The target was a DUF2059 domain-containing protein from Rheinheimera.

Target sequence, possibly a single domain: MKLKLMALTALVCCSFFSQAEPAKRETIEQVLKATDAPAMLDYAYAQMEQMMQANQTTPNDALSQKHMREMQQLFRTEMSWSQLEEPIIAMYTQVFSEEEMQSILGFYQSPAGQKLVKRQPELVQQSMQMMQTLMQGMMPKMQAMSEKHAKERAAQAAQ

Starting minibinder sequence: MSLSDLFERAFDVFERMVKIAEEYLKERKEDGGGDDEEAAKDYLSMVEIAFQFLVPFLPFLSSVL

A model of the two together, with the target as the first chain:
Amino acid sequence: MKLKLMALTALVCCSFFSQAEPAKRETIEQVLKATDAPAMLDYAYAQMEQMMQANQTTPNDALSQKHMREMQQLFRTEMSWSQLEEPIIAMYTQVFSEEEMQSILGFYQSPAGQKLVKRQPELVQQSMQMMQTLMQGMMPKMQAMSEKHAKERAAQAAQ
Amino acid sequence: MSLSDLFERAFDVFERMVKIAEEYLKERKEDGGGDDEEAAKDYLSMVEIAFQFLVPFLPFLSSVL
Repeated sequence: MKLKLMALTALVCCSFFSQAEPAKRETIEQVLKATDAPAMLDYAYAQMEQMMQANQTTPNDALSQKHMREMQQLFRTEMSWSQLEEPIIAMYTQVFSEEEMQSILGFYQSPAGQKLVKRQPELVQQSMQMMQTLMQGMMPKMQAMSEKHAKERAAQAAQ
Repeated sequence: MSLSDLFERAFDVFERMVKIAEEYLKERKEDGGGDDEEAAKDYLSMVEIAFQFLVPFLPFLSSVL
């Protein structure tokens, strides 16, 4: 995370020398391939699913496992790489010029860039642990909000 | 498609997972589940599971962006 942020910062500074067209889809796709983004997404979800099984808080019976599997399948289907790729490409198009994206591609194809990509699973794992801690502090508030909205929808439907 | 569209998708998916948790509670009660306090704890635990699916999403976006 820090190394990717530092690289993005350096490339943004270089954009003052570029008045060129927005980043092309082909170039963005090459960057996403060089960074192995689909594999990184799969890795993150596999690790989360492993942690959920280890830290399960519901009864460990068939009914709980059925609904947990339904949630896992829903998330993997709706937040899969095939669902996220287009929004990610659109964000890169809005943020970077083609010249800047070519510079980013050149970095990730370099020996230093490839080392960063190879070390990225470790960074993702550490980031997930940090995020889990932050989200645990938010979870009671989110649960209360969701329960309130469900009760309001049910009350409105009963009218 | 914008960054806000990605968050809207994530929240839509979360809401749908909360509906799965509501169905879990309904089926638990139909199976002759325990008292209402235990059922409420089970529901909240299932909502916690749904919420934890957001945990890997944000770090992944940070690592890609």

All structures and changes in binding were predicted by a computational model, and none was measured.

The first variant, A10N/L44F, ranked worse than the starting design. Binder Ala10 had grazed target Met79, and binder Leu44 had grazed target Gln143, but neither replacement held a steady contact. Elsewhere, binder Phe51 left target Met139 and Met142. A polar amide may have suited the methionine beside position 10 poorly, although the two edits were not tested separately.

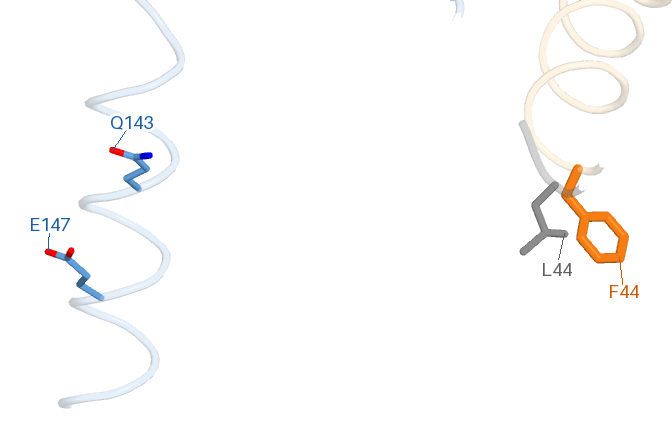
L44F is shown with the old side chain in gray, the new one in orange, and target Gln143 and Glu147 in blue. In every panel, a dashed line is a polar contact in that particular model; the text goes by what most predictions agree on, which may be fewer bonds.

L6V/A10R/E23Q/L65R was much less likely to bind, by the model, which could not place it reliably on the target. Binder Leu6 and Leu65 had both rested against target Met91, and Leu6 also against Pro87. Shortening one leucine and putting arginines beside target methionines plausibly spoiled this nonpolar patch.

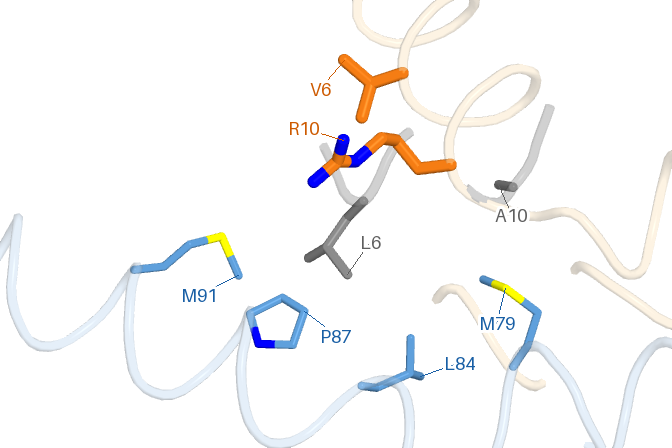
L6V/A10R is overlaid on the earlier pose, with target Met79, Leu84, Pro87 and Met91.

With F11R/Y43A/P59V/F60Y, the modelled interface deteriorated. Binder Phe60 had nestled among target Met40, Leu41 and Trp81. In a shifted pose, tyrosine kept Met40 but exchanged the others for Gln120, suggesting that its hydroxyl was ill suited to the hydrophobic site. Binder Val59 also lost the proline's contact with target Ser127.

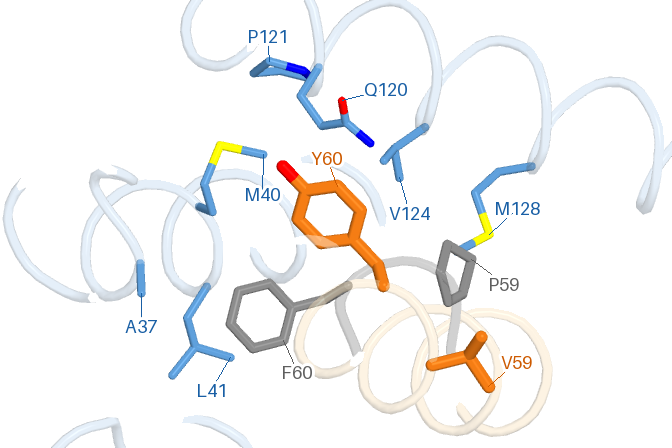
F60Y and P59V appear with target Met40, Leu41, Gln120 and Val124.

The predicted effect of L3F/R9F was strongly negative, and no dependable pose emerged. Binder Arg9 had formed a salt bridge with target Glu78 and hydrogen bonds to that residue's backbone and to Gln83. A phenyl ring can supply neither interaction, which offered a likely explanation, though added bulk where binder Leu3 had met target Met91 may have contributed.

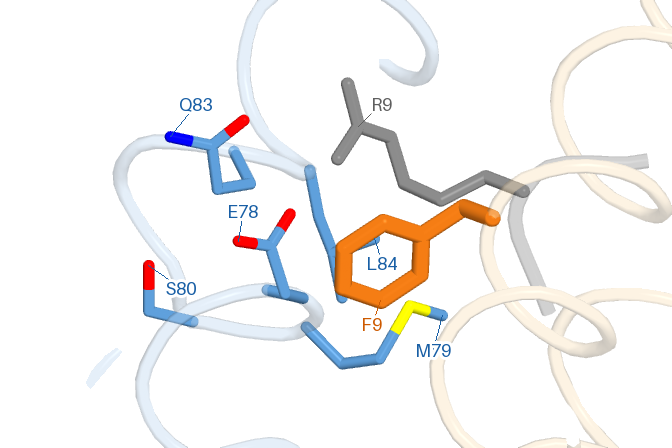
R9F is overlaid on the earlier pose, beside target Glu78, Met79 and Gln83.

M17K/R28A/L54G/S62V ranked far worse, leaving the binder's placement uncertain. Lysine brought a charge to where binder Met17 had lain against target Met71 and Phe75, while alanine could not reproduce the salt bridge from binder Arg28 to target Asp61. Glycine may also have loosened the binder's second helix.

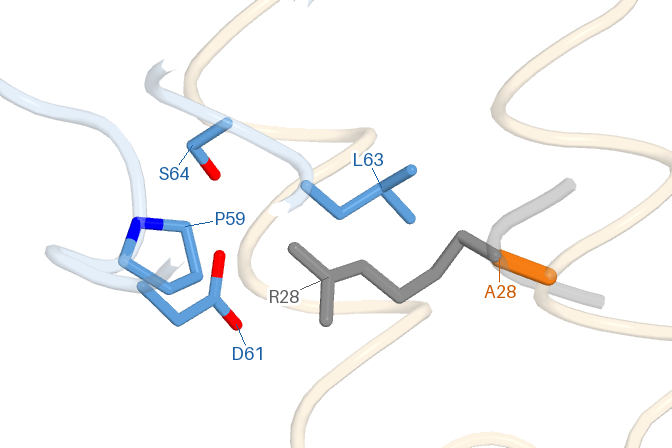
R28A is overlaid on the earlier pose, near target Asp61, Leu63 and Ser64.

M1I/Y24Q/D42I/S63F was predicted to bind more weakly. Binder Gln24 hydrogen-bonded to target Ser64 and His67, Ile42 still met target Pro59, and Phe63 found new partners, including target Tyr108 and Val117. Losses elsewhere may have outweighed these gains: binder Glu27 gave up its salt bridge to target Lys66, and binder Met46 parted from target Met71.

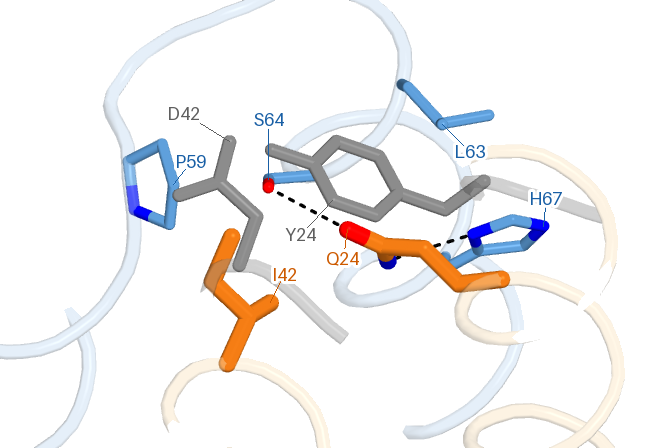
Y24Q/D42I is shown with target Pro59, Leu63, Ser64 and His67.

S45G/P59K left the ranking about the same. Glycine retained only a trace of binder Ser45's contact with target Thr57 and Thr58, and binder Lys59 lay against target Met128 where proline had met Ser127. Gains and losses along the second helix seemed to cancel, and the starting sequence remained the best design so far.

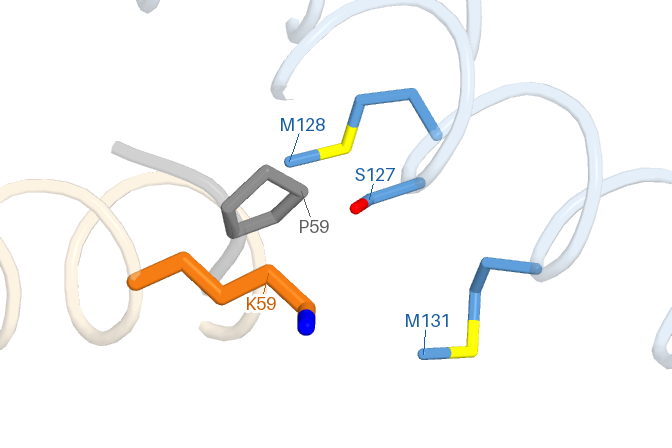
P59K is shown with target Ser127, Met128 and Met131.

For E23I/R28F, the predicted effect was sharply negative, with no trustworthy pose. Binder Glu23 had only brushed target His67, whereas binder Arg28 had paired with target Asp61 and hydrogen-bonded to Ser64. Two hydrophobic replacements probably matched this largely polar region badly.

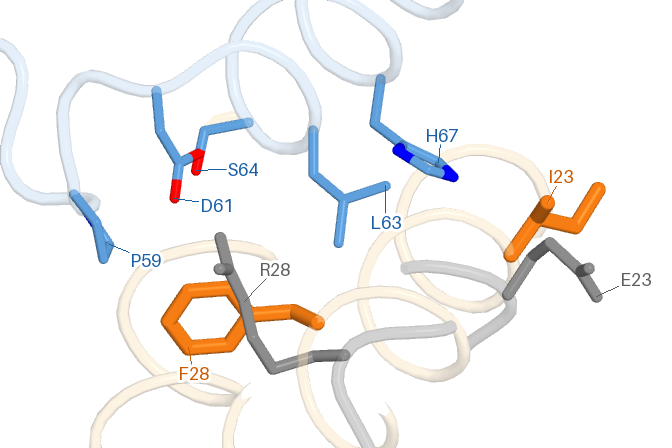
E23I/R28F is overlaid on the earlier pose, with target Asp61, Leu63, Ser64 and His67.

M17A/S45G ranked better and became the best design so far. Binder Ala17 kept the methionine's contact with target Met71 but not with Phe75, and binder Gly45 only skimmed target Asn55. The binder shifted, bringing its Ile20 onto target Leu74 and its Asp42 to target Asn55 and Gln56, while some hydrogen bonds from the first helix were lost. Smaller side chains may have let the helices settle differently. S45G had already appeared in a neutral pair, which hinted at a role for M17A without isolating it. Both edits were carried forward.

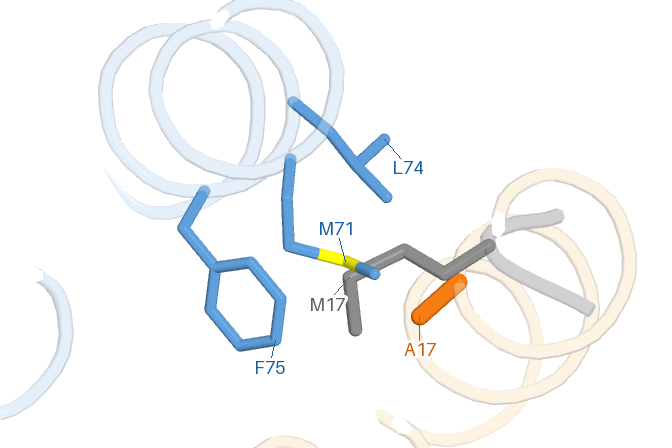
M17A is shown with target Met71, Leu74 and Phe75.

E27D/S63I made little difference to predicted binding. The shorter binder Asp27 preserved the salt bridge to target Lys66 and the contact with Leu63, adding a hydrogen bond to His67. Binder position 63 stayed at the fringe of the interface. Either acidic side chain appeared adequate at position 27.

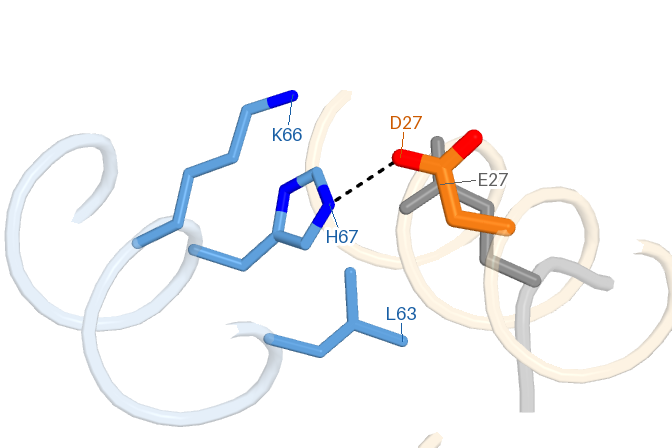
E27D is shown with target Leu63, Lys66 and His67.

The modelled interface deteriorated greatly with E23D/Y43L/L44I/L65S. Binder Leu65 had lain against target Tyr92 and Phe96, an aromatic surface that the small, polar serine did not engage. As the pose moved, binder positions 43 and 44 left target Ser146 and Gln143, and binder Asp42 lost hydrogen bonds to target Asn55 and the Thr57 backbone. Any relief of repulsion between binder Glu23 and target Glu70 was apparently too small to compensate.

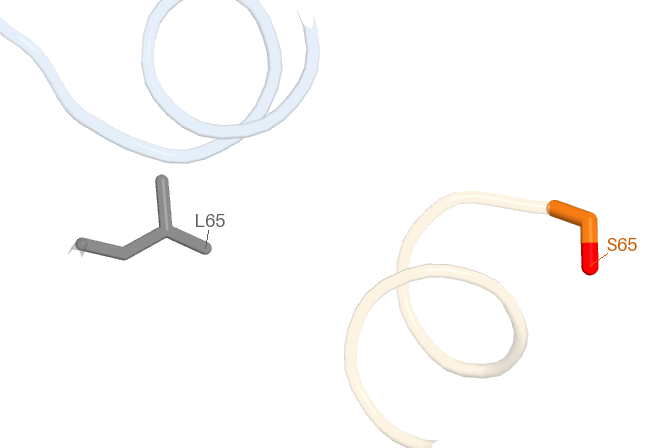
L65S is shown with the old binder overlaid on the new pose and no target residue near enough to draw.

M46F/L61M was less likely to bind, by the model. Binder Phe46 met target Met68 in place of the methionine's partners, Gln56 and Met71, and binder Asp42 lost its backbone hydrogen bond to target Asn55. Binder Met61 kept target Ile88 while adding Met91 and a backbone hydrogen bond to Tyr92. The rigid ring at position 46 was the more plausible cause, though this remained an inference.

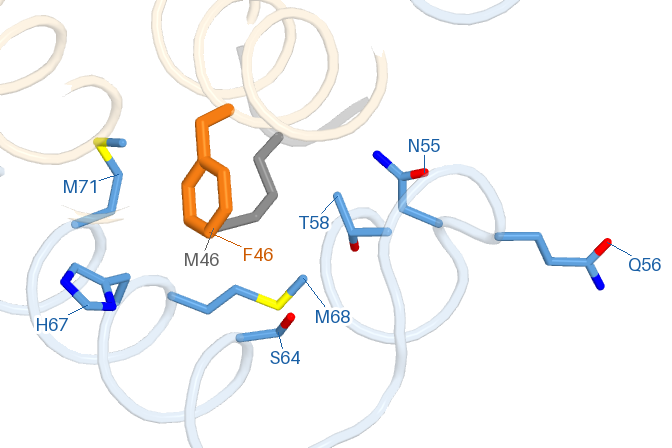
M46F is shown with target Gln56, His67, Met68 and Met71.

R28A/D42N had a negative predicted effect. Binder Asn42 kept the hydrogen bonds to target Thr57 but lost Asn55 and Gln56. Binder Ala28 scarcely reached target Leu63 and lacked the arginine's polar links to Asp61 and Ser64. New hydrogen bonds from binder Glu38 to target Thr57 and Thr58 seemingly did not make up the difference.

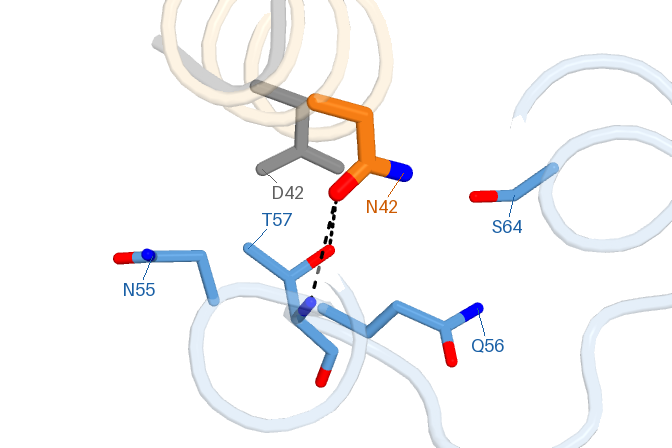
D42N is shown with target Asn55, Gln56, Thr57 and Ser64.

R9M/E22R/E38Q/F51Y was predicted to bind far more weakly and could not be positioned with confidence. Methionine might mimic binder Arg9's nonpolar contact with target Met79, but not its salt bridge to Glu78. This echoed the variant containing R9F, although other changes, such as a new hydroxyl where binder Phe51 had met target Met135, could also have mattered.

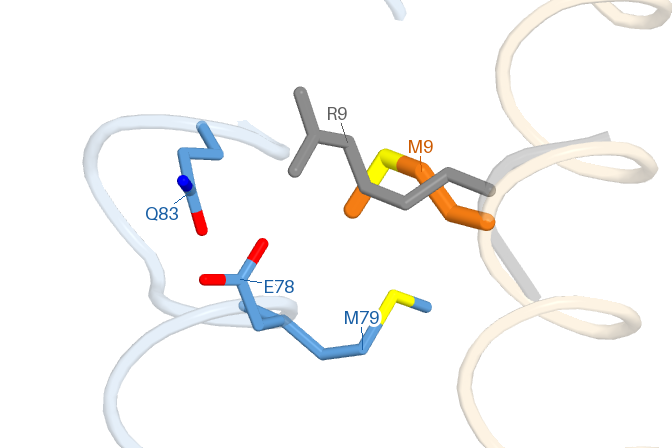
R9M is overlaid on the earlier pose, with target Glu78, Met79 and Gln83.

Y24M/A39K/L44E/S63T ranked much worse, and its pose was unresolved. Binder Tyr24 had spread its ring against target Leu63 and His67, and binder Leu44 had leaned on target Gln143. Losing the flat ring and replacing leucine with an acid may have disturbed both sites.

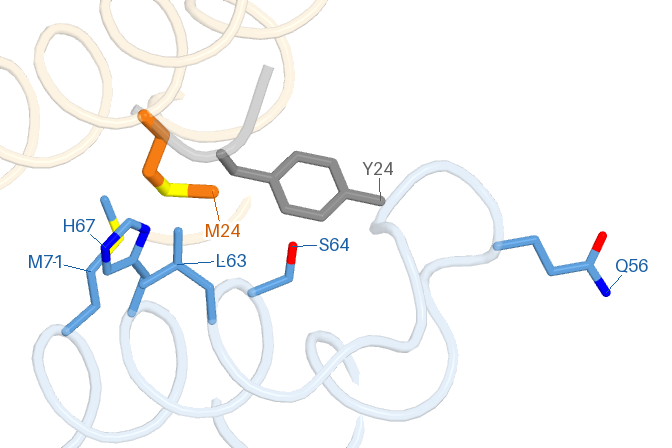
Y24M is shown with target Leu63, Ser64 and His67.

With F53M/V55Q/P59Q/S63Q, the modelled interface improved, and all four edits passed into the best design so far. Binder Met53 kept the phenylalanine's contacts with target Tyr45 and Phe75, trading Ala44, Met48 and Met128 for Met52 and Gln72. The other edited positions had made little or no contact. Now Gln55 lay against target Met48, Gln63 met target Met40, and Gln59 brushed target Val124.

The pose shifted as well. Binder Arg9 regained its hydrogen bond to target Gln83 and binder Ala17 reached target Phe75, while binder Asp42 withdrew from its partners. A flexible methionine may have fitted this methionine-rich surface more easily than a ring, and glutamine can pack through its methylene groups, but no single edit could be credited.

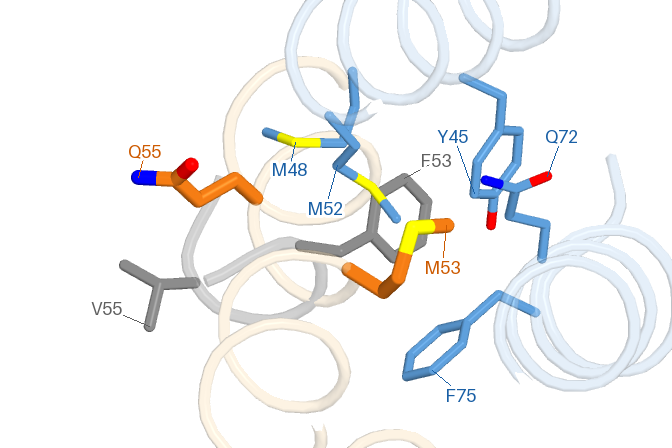
F53M/V55Q is shown with target Tyr45, Met48, Met52, Gln72 and Phe75, the old binder overlaid on the new pose.

By the model, R28Y/F57M/Q59N/L65Y was far less likely to bind. Binder Met57 kept target Met79 but lost the phenylalanine's contact with Leu84. Binder Tyr65 did not hold target Met91 as leucine had, and binder Tyr28 hardly reached target Leu63. In the altered pose, binder Ile49 and Ala50 also left target Met68 and Met71, respectively, suggesting a general loosening of the hydrophobic packing.

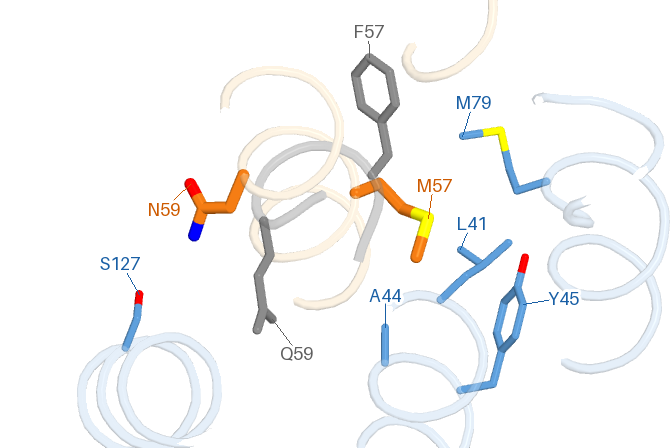
F57M/Q59N is shown with target Leu41, Tyr45, Met79 and Ser127, the old binder overlaid on the new pose.

Y24E/M46L had a large negative predicted effect. Binder Glu24 kept the tyrosine's partners and added hydrogen bonds to target Ser64 and His67, while binder Leu46 retained target His67 and Met71 but lost Ser64. The salt bridge from binder Glu27 to target Lys66 also disappeared. These modest changes did not explain the size of the decline.

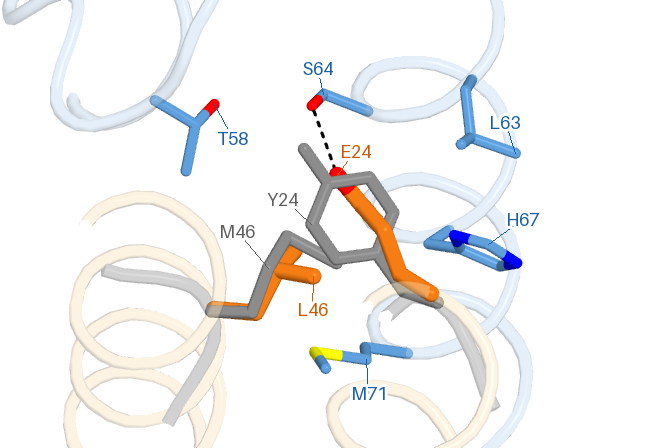
Y24E/M46L is shown with target Leu63, Ser64, His67 and Met71, the old binder overlaid on the new pose.

L6I/V13T ranked about level with the best design so far and was not kept. Binder Ile6 held target Pro87 but lost Leu84. Binder Thr13, similar in shape to valine, stayed against target Leu74, Phe75 and Glu78. It lost target Met79, which binder Ala10 picked up, perhaps offsetting the change.

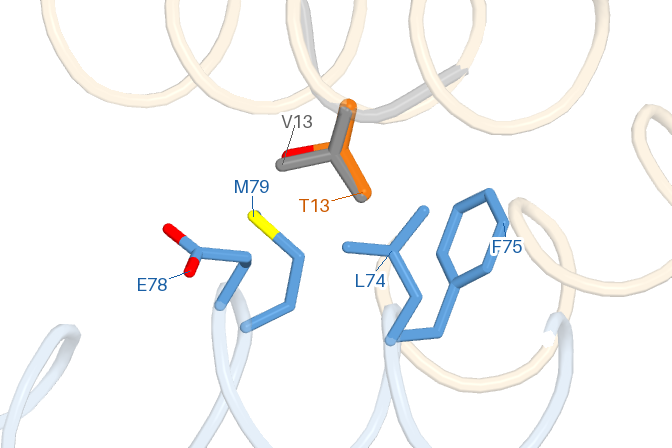
V13T is shown with target Leu74, Phe75, Glu78 and Met79, the old binder overlaid on the new pose.

The best design overall carried M17A/S45G/F53M/V55Q/P59Q/S63Q. It ranked far better than the start, and its interface was predicted with confidence.

Final sequence: MSLSDLFERAFDVFERAVKIAEEYLKERKEDGGGDDEEAAKDYLGMVEIAFQMLQPFLQFLSQVL

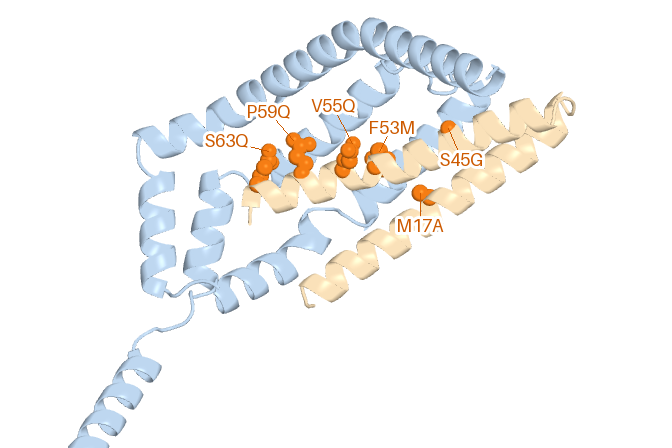
The whole final complex is shown with the target in pale blue, the binder in pale orange, and side chains that differ from the start as orange spheres.

Taken together, the predictions favored a broad hydrophobic face flanked by complementary charges, although edits always came in groups and each positional preference was therefore inferred. On the binder's first helix, they favored Arg9 and Arg16 opposite target Glu78, an acid at position 27 opposite target Lys66, and Tyr24 against target Leu63 and His67. Between these, binder Ile20, a small Ala17, and valine or threonine at position 13 covered target Met71, Leu74 and Phe75.

On the second helix, they favored glycine at position 45, flexible methionines at 46 and 53, and glutamines at 55, 59 and 63. Binder Ile49 and Pro56 supplied nonpolar contact with target Met52 and Met48, respectively. The rings of binder Phe57 and Phe60 covered the patch formed by target Leu41, Met79, Trp81 and Leu84, and the binder's terminal Leu65 met target Met91.

The predictions disfavored every variant that replaced binder Arg9, Tyr24, Arg28, Met46, Phe57, Phe60 or Leu65, even when new hydrogen bonds appeared. Above all, they argued against removing the positive charges at binder positions 9 and 28, and against placing new charges on the target's methionine-rich surface.